# Fitting a nanobody to the charged helices of an adenylyltransferase

How does a small binder hold a surface where charged and greasy side chains sit together? The site on this protein adenylyltransferase from Thermoactinomycetaceae mixes acidic, basic and hydrophobic residues across helices and loops. Water competes for every polar group, and a charge buried without a partner is costly.

The target sequence: MTSKRLVQLMESPILGHFDLLHLQRIHWYLFQDVYEWAGQLRTETISKPPTVFCLPYFLRPQAERIFAELRSERYLTGLDAESFSDRAAYYLAEINMLHPFREGNGRAQREFIRCLGLNTGYEIDWYALDADAMLEAMIESAHRSRAKLVRMIQISLANEKPNAELIRFYRRN

The starting nanobody: QVQLVESGGGLVQVGGSLRLSCVVSGSDFRLLKIGWYRQAPGKRREMVADITSRGRTNYAGSVKGRFTISRDNAKKTSYLQMNNVKPEDTGVYYCRLGRRTGYWGQGTQVTVSS

Here is the predicted structure of the unmutated complex.
């Protein structure tokens, strides 16, 4: 089910303003057949020891701060591949610490970042990456360094320079 | 640059066994998934098996229980152990590092004869 919906999003990505609502819409689409609560912010405290994620009371204020910063950076437009990869890794790590859903955060946040890349002219191929290495990179980004996550995004890029055809593809939807 | 070289193909009798190898050079081998695909004459290339850096495997239904994929991260090598082969296993076997943004090998021919 969810894999089928991810394939559909590759052909017709969800448009939005790269804010919390956009992330929620992606989560709803991916999990609408799996979770009755798809697209809804969690009300529980959750953790994956040693990581404790954002407390539910702070989800909306923290999301607003993260996405306001993204807006102030012009949604990462105009960056070269190295800078895009560095900043995309930053936002992926920040959204991961937010962890706004009960389950399915990983796939939703990766799709959100993929859409962000398309809007800037970069195609991220998450399927090229080793899933265990990606999990390790996400854990390291929470506790030590984003360096591995940056590298993984770098090697996942299908193009070295912004591709206007990707931007037109994304915005056409 | 990244290169993948498959070896170990050849002629094998029905019910027999064959071991394929794929050696990778010049890459972030441990950061990218690796898998095996095959293409029979007149057919599309299909997934056979893939394996993560920590050894989690996925198999096509047609080979499950008969084939075993493995990887040696230190040697940057993946192996495909083919047991109890059938005529429908005939084809060119390719290893792949990554996906559409990744790399393919040149292929190695496997021919199953009765």

All structures and outcomes here are computed, with nothing measured at the bench. Numbering runs sequentially along each chain instead of following an antibody scheme. Each variant is built on and compared with the incumbent, the best design so far.

## Around the target's aspartates

Is Leu31Ile + Ser53Pro a good or bad idea for binding? Bad, by the prediction: binding drops sharply. In the incumbent, the binder's Leu31 (CDR1) rests against target Met152 and Ile155, while its backbone and Ser53 (CDR2) hydrogen-bond to target Asp130. The variant has no reliable pose. Proline lacks both a hydroxyl and a backbone NH, a plausible liability, though isoleucine's different branching may also matter.

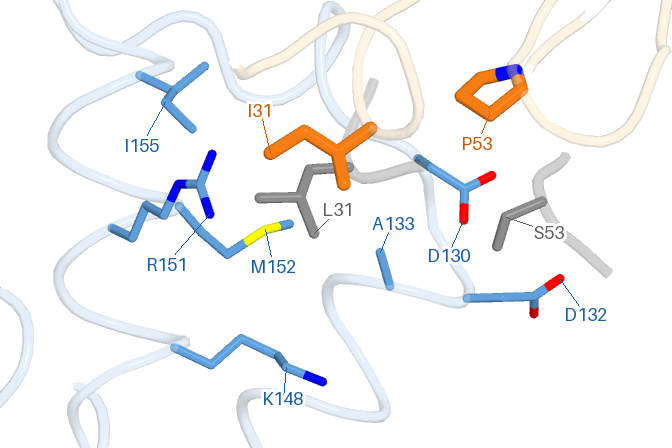
Leu31Ile + Ser53Pro near target Asp130, Met152 and Ile155, with old side chains gray, new ones orange and target residues blue. Throughout, dashed lines are the polar contacts of just the one model drawn; the text follows the consensus of the predictions, so the two can differ.

Is the binder improved by Arg56Thr + Arg100Ala? It appears not; predicted binding worsens. Shortening Arg56 in CDR2 removes its salt bridge to target Asp132, while position 100 in CDR3 only grazes target Asp125 either way. The lost charge pair is the likelier cause, though the mutations are not separated.

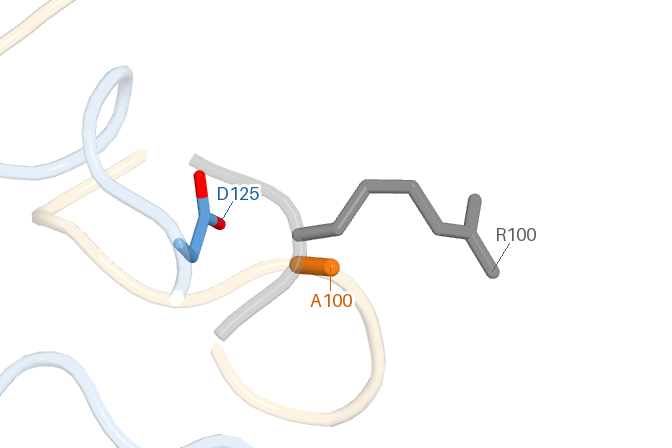
Arg100Ala beside target Asp125.

Is binding lower or higher after Ser53Ala? Lower, in the prediction. Alanine keeps the backbone hydrogen bond to target Asp130 but has no hydroxyl to offer. The binder's Thr52 and Arg54 also lose hydrogen bonds to target Asp132, although Arg54 gains a salt bridge there. Serine probably helps seat the whole loop.

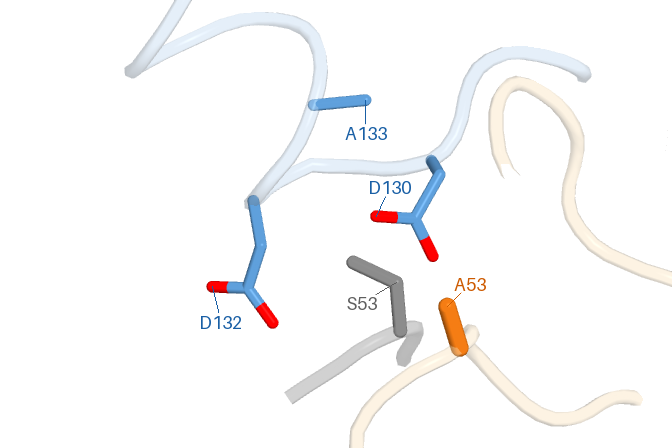
Ser53Ala near target Asp130, Asp132 and Ala133.

If we swap in Gly98Val, does the binder hold on any differently? Yes, it is predicted to lose much of its hold. This CDR3 glycine just brushes target Ala128, and with valine no dependable pose emerges. A branched side chain may crowd the site or forbid a backbone shape that glycine allows.

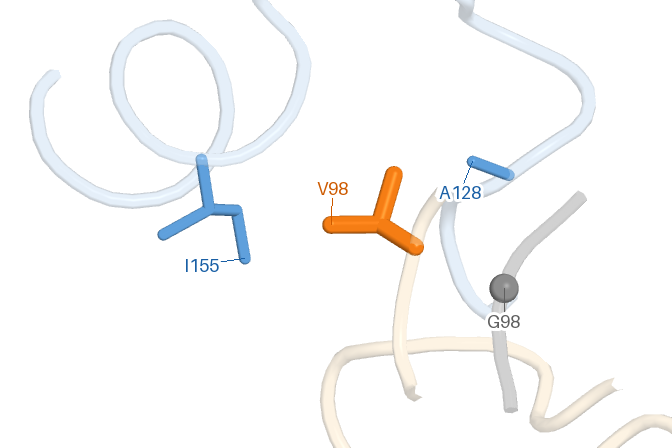
Gly98Val near target Ala128 and Ile155.

Would Thr52Asn + Arg100His hurt the binder's grip? Yes, it is expected to weaken. The incumbent's Thr52 hydrogen-bonds to target Asp132, while Arg100 hardly meets Asp125. Asparagine can donate hydrogen bonds too, but with a different reach. The variant's pose is too uncertain to show which mutation matters.

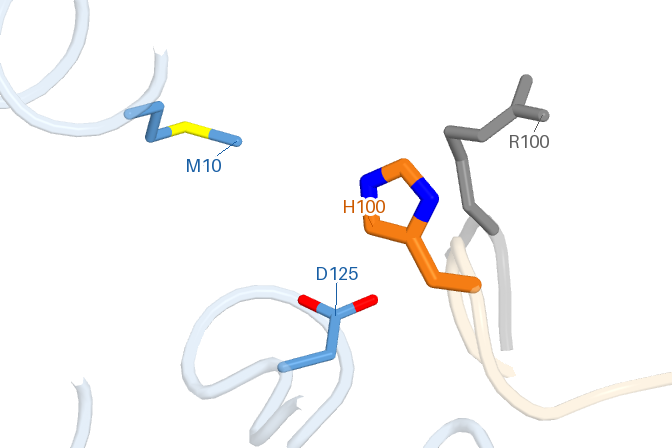
Arg100His with target Met10 and Asp125.

## CDR1 and the hydrophobic patch

Does Leu32Phe improve, impair or maintain binding? It likely impairs it, the prediction says. The binder's Leu32 nestles against target Ala128 and Ile155, whereas phenylalanine keeps only Ile155. CDR3 contacts rearrange too, with Arg99 leaving Ala128, so the flat ring may fit less neatly than leucine.

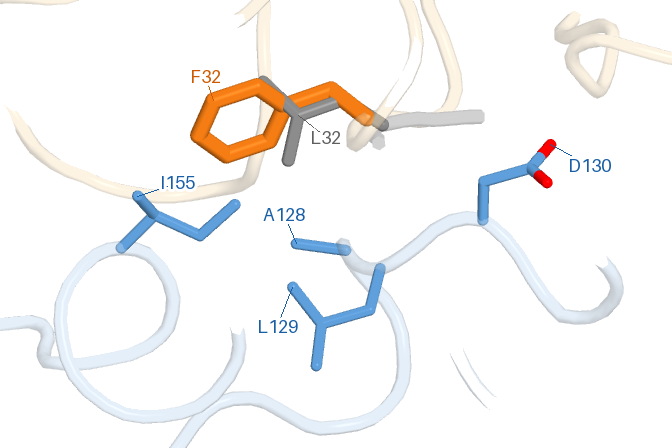
Leu32Phe near target Ala128 and Ile155.

What about Leu32Asn, good idea or bad? Bad; modelled binding falls steeply, and the pose becomes uncertain. Asparagine is close to leucine in size, but its amide would face the nonpolar side chains of target Ala128 and Ile155. It probably gives up water without finding a replacement partner.

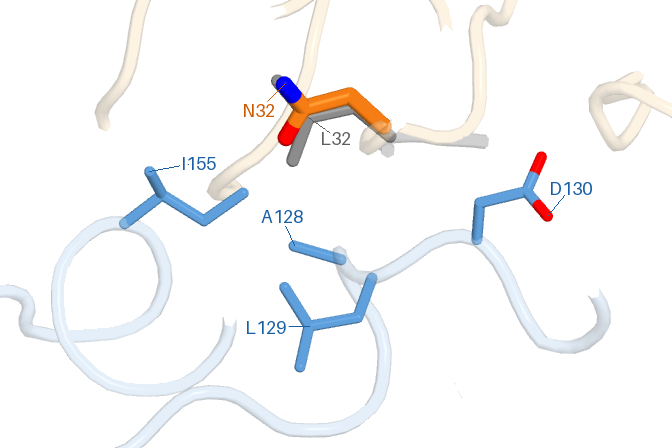
Leu32Asn near target Ala128, Leu129 and Ile155.

Does Leu31Arg + Arg54Asn + Arg99Ile improve the binder? It appears not; predicted binding is far worse, with no trustworthy pose. Position 31 brings a positive charge to a greasy patch flanked by target Lys148 and Arg151. Position 54 gives up the charge that pairs with target Glu136, and position 99 replaces an arginine lying against target Tyr127 and Ala128. Any of these could contribute.

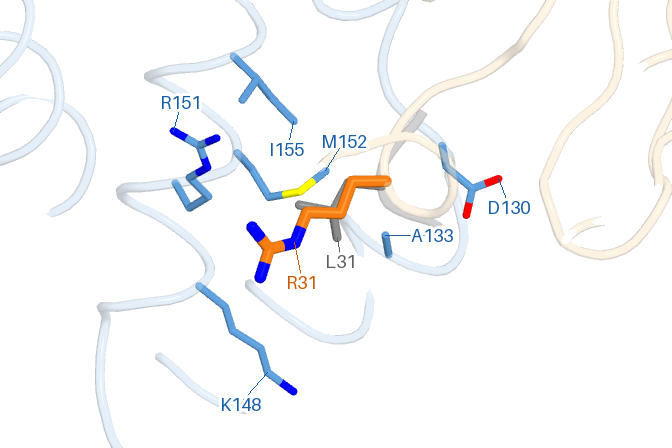
Leu31Arg near target Lys148, Arg151, Met152 and Ile155.

Is binding lower or higher after Leu31Thr + Ser53Ala + Arg99Tyr? Much lower, as computed, and again the binder has no dependable placement. Ser53Ala is already unfavorable alone. Threonine also offers target Met152 and Ile155 less hydrocarbon than leucine does, and tyrosine puts a rigid ring beside target Tyr127. Their separate effects are unknown.

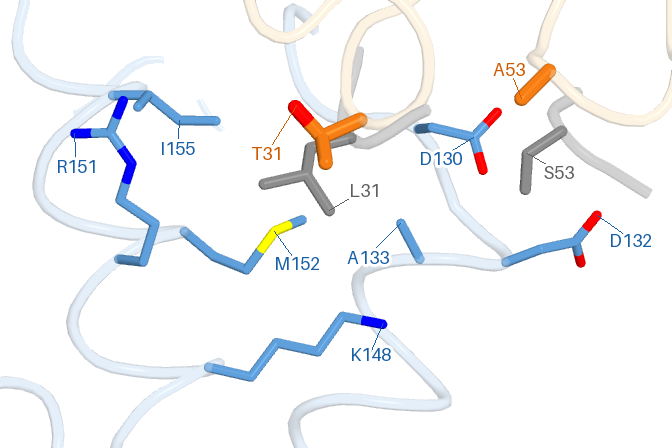
Leu31Thr + Ser53Ala near target Asp130, Met152 and Ile155.

## The edge by the target's Arg151

With Asp28Thr swapped in, does the binder hold on differently? Yes, it is predicted to hold better, and this variant becomes the incumbent. CDR1 gives up Asp28's salt bridge to target Arg151, and threonine only skims Arg151 and Ile155. The binder's Ser27 now hydrogen-bonds to Arg151, which may compensate. Salt bridges exposed to water are often worth less than they look.

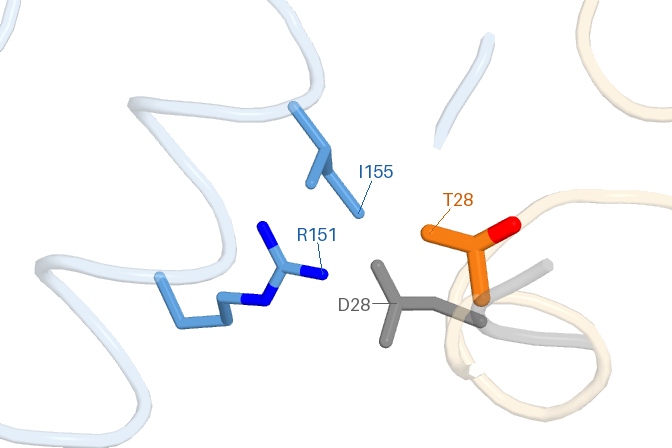
Asp28Thr beside target Arg151 and Ile155.

Would Thr28Glu + Arg100Ser hurt the grip? Yes, it is expected to weaken greatly. Glutamate pairs with target Arg151 and touches Ile155, but Ser27's hydrogen bond disappears and Leu32 leaves target Ala128. In this incumbent, Arg100 forms a salt bridge with target Glu123, which serine cannot replace. The damage could come from either end of the interface.

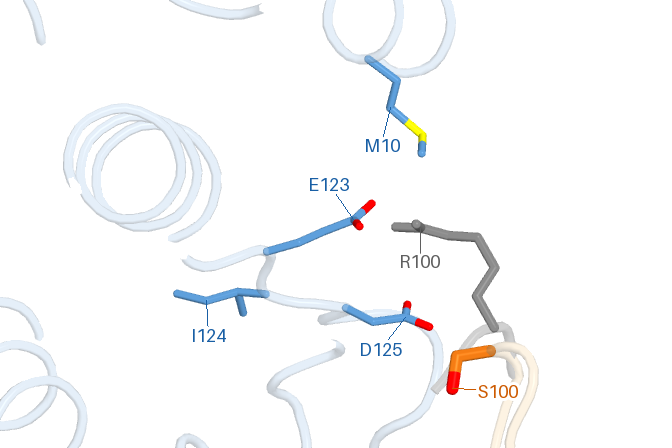
Arg100Ser near target Glu123 and Asp125.

Does Thr28Asp + Leu32Tyr + Ile34Met improve, impair or maintain binding? It likely improves it, by the prediction, and all three mutations carry forward. Aspartate restores the salt bridge to target Arg151 and also leans on Ile155. Tyrosine keeps Ile155 but drops leucine's contacts with target Ala128 and Leu129, which the binder's Lys33 picks up. Position 34 has no lasting target contact before or after. The gain belongs to the combination, so it does not show that a ring alone helps at 32.

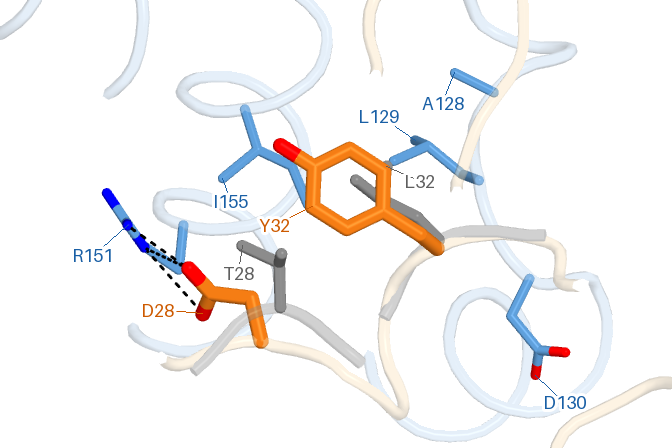
Leu32Tyr + Thr28Asp near target Ala128, Leu129, Arg151 and Ile155.

## CDR3 and the target's loops

Is Asp28Glu + Arg56Asn + Thr101Lys a good or bad idea? Bad, with a large predicted drop. Glu28 keeps the bridge to target Arg151 but leaves Ile155, and Asn56 cannot replace the bridge to target Asp132. The binder's Thr101 hydrogen-bonds to target Asp125 and tucks against Ser156 and Ala158. Lysine keeps Ala158 and pairs with target Glu160 instead, which apparently does not offset the combined losses.

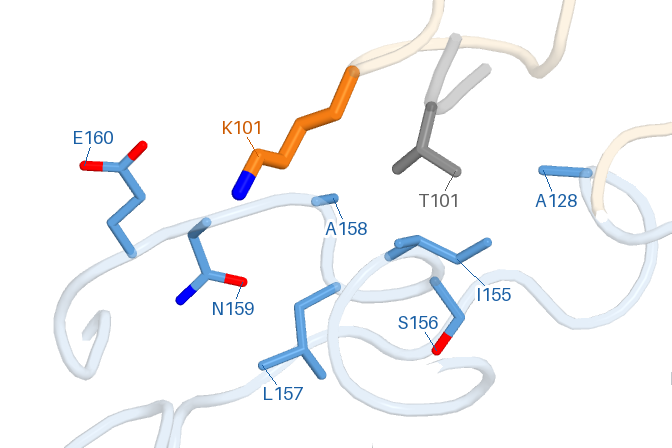
Thr101Lys near target Ser156, Ala158 and Glu160.

Is the binder improved by Arg99Lys? It appears not; computed binding worsens sharply. Arginine lies against target Tyr127 and Ala128, while lysine meets only Tyr127, and nearby Thr101 loses a hydrogen bond to target Asp125. With the charge unchanged, arginine's length and flat guanidinium group seem to be what count.

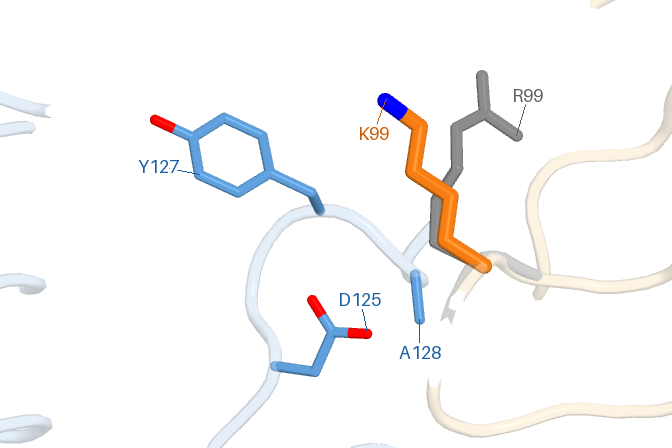
Arg99Lys near target Asp125, Tyr127 and Ala128.

## Around the target's Ala133 and Glu136

Is binding lower or higher after Tyr32Leu + Ser53Leu? Neither; the prediction is essentially the same, and the incumbent stays. Leu32 regains target Ala128. Leu53 loses the hydroxyl's bond to target Asp130 but keeps the backbone bond and reaches target Ala133. That packing, which alanine at 53 lacks, may repay the loss, although the two mutations could also offset each other.

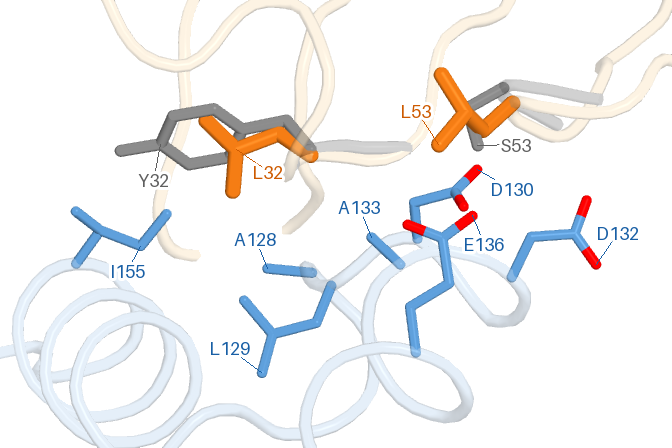
Tyr32Leu + Ser53Leu near target Ala128, Asp130, Ala133 and Ile155.

If we swap in Ser27Thr + Arg30Gly, does the hold change? Yes, it is predicted to tighten, and both CDR1 mutations are kept. Position 27 only brushes target Arg151 either way. Arg30 pairs with target Glu136 but also sits near the positive Lys148. Glycine removes both attraction and repulsion, just grazing target Asp130 and Ala133, while the binder's Asp28 gains packing against Arg151. Relief of repulsion is plausible, but neither mutation is tested alone.

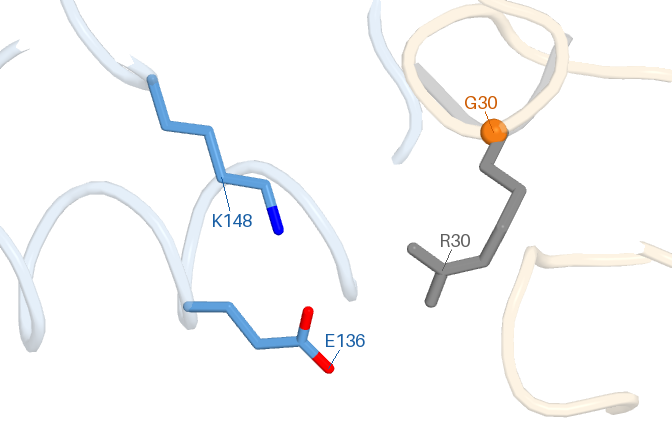
Arg30Gly near target Glu136 and Lys148.

## What this target wants

That last variant is the best overall, with a confidently modelled interface and far better predicted binding than the start. It carries Ser27Thr + Arg30Gly + Leu32Tyr + Ile34Met, with Asp28 back in place.

The final sequence: QVQLVESGGGLVQVGGSLRLSCVVSGTDFGLYKMGWYRQAPGKRREMVADITSRGRTNYAGSVKGRFTISRDNAKKTSYLQMNNVKPEDTGVYYCRLGRRTGYWGQGTQVTVSS

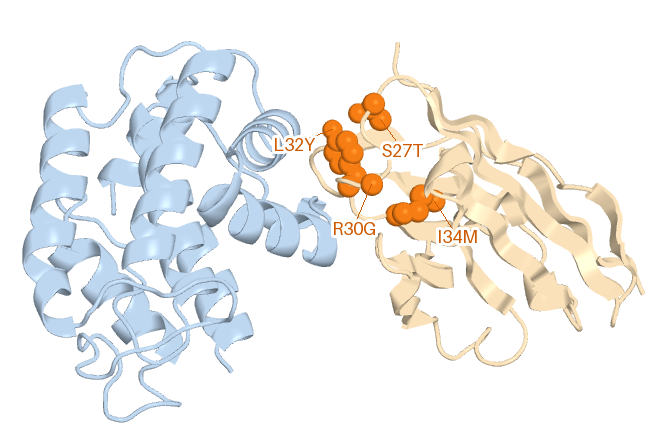
The final complex, with the target pale blue, the binder pale orange and side chains that differ from the start as orange spheres.

The predictions favor a hydrophobic center, with binder Leu31 on target Met152 and Ile155, and leucine or, in the final setting, tyrosine at 32. Beside it, binder Lys33 holds the backbone of target Tyr127 and Ala128, though it is never varied.

For the acidic stretch of target Asp130, Asp132 and Glu136, they favor hydroxyls at binder positions 52 and 53 and arginines at 54 and 56. Leucine at 53 is tolerated alongside Leu32. In CDR3, they favor glycine at 98, arginine at 99 against target Tyr127, and Arg100 and Thr101 facing target Glu123 and Asp125. Aspartate or threonine at 28 can suit the edge by target Arg151.

The predictions discourage valine at 98, lysine at 99, asparagine at 32 and alanine at 53. More tentatively, they argue against replacing Leu31, using glutamate at 28, or putting a positive charge near target Lys148. Here a salt bridge is best judged together with the packing and charges around it.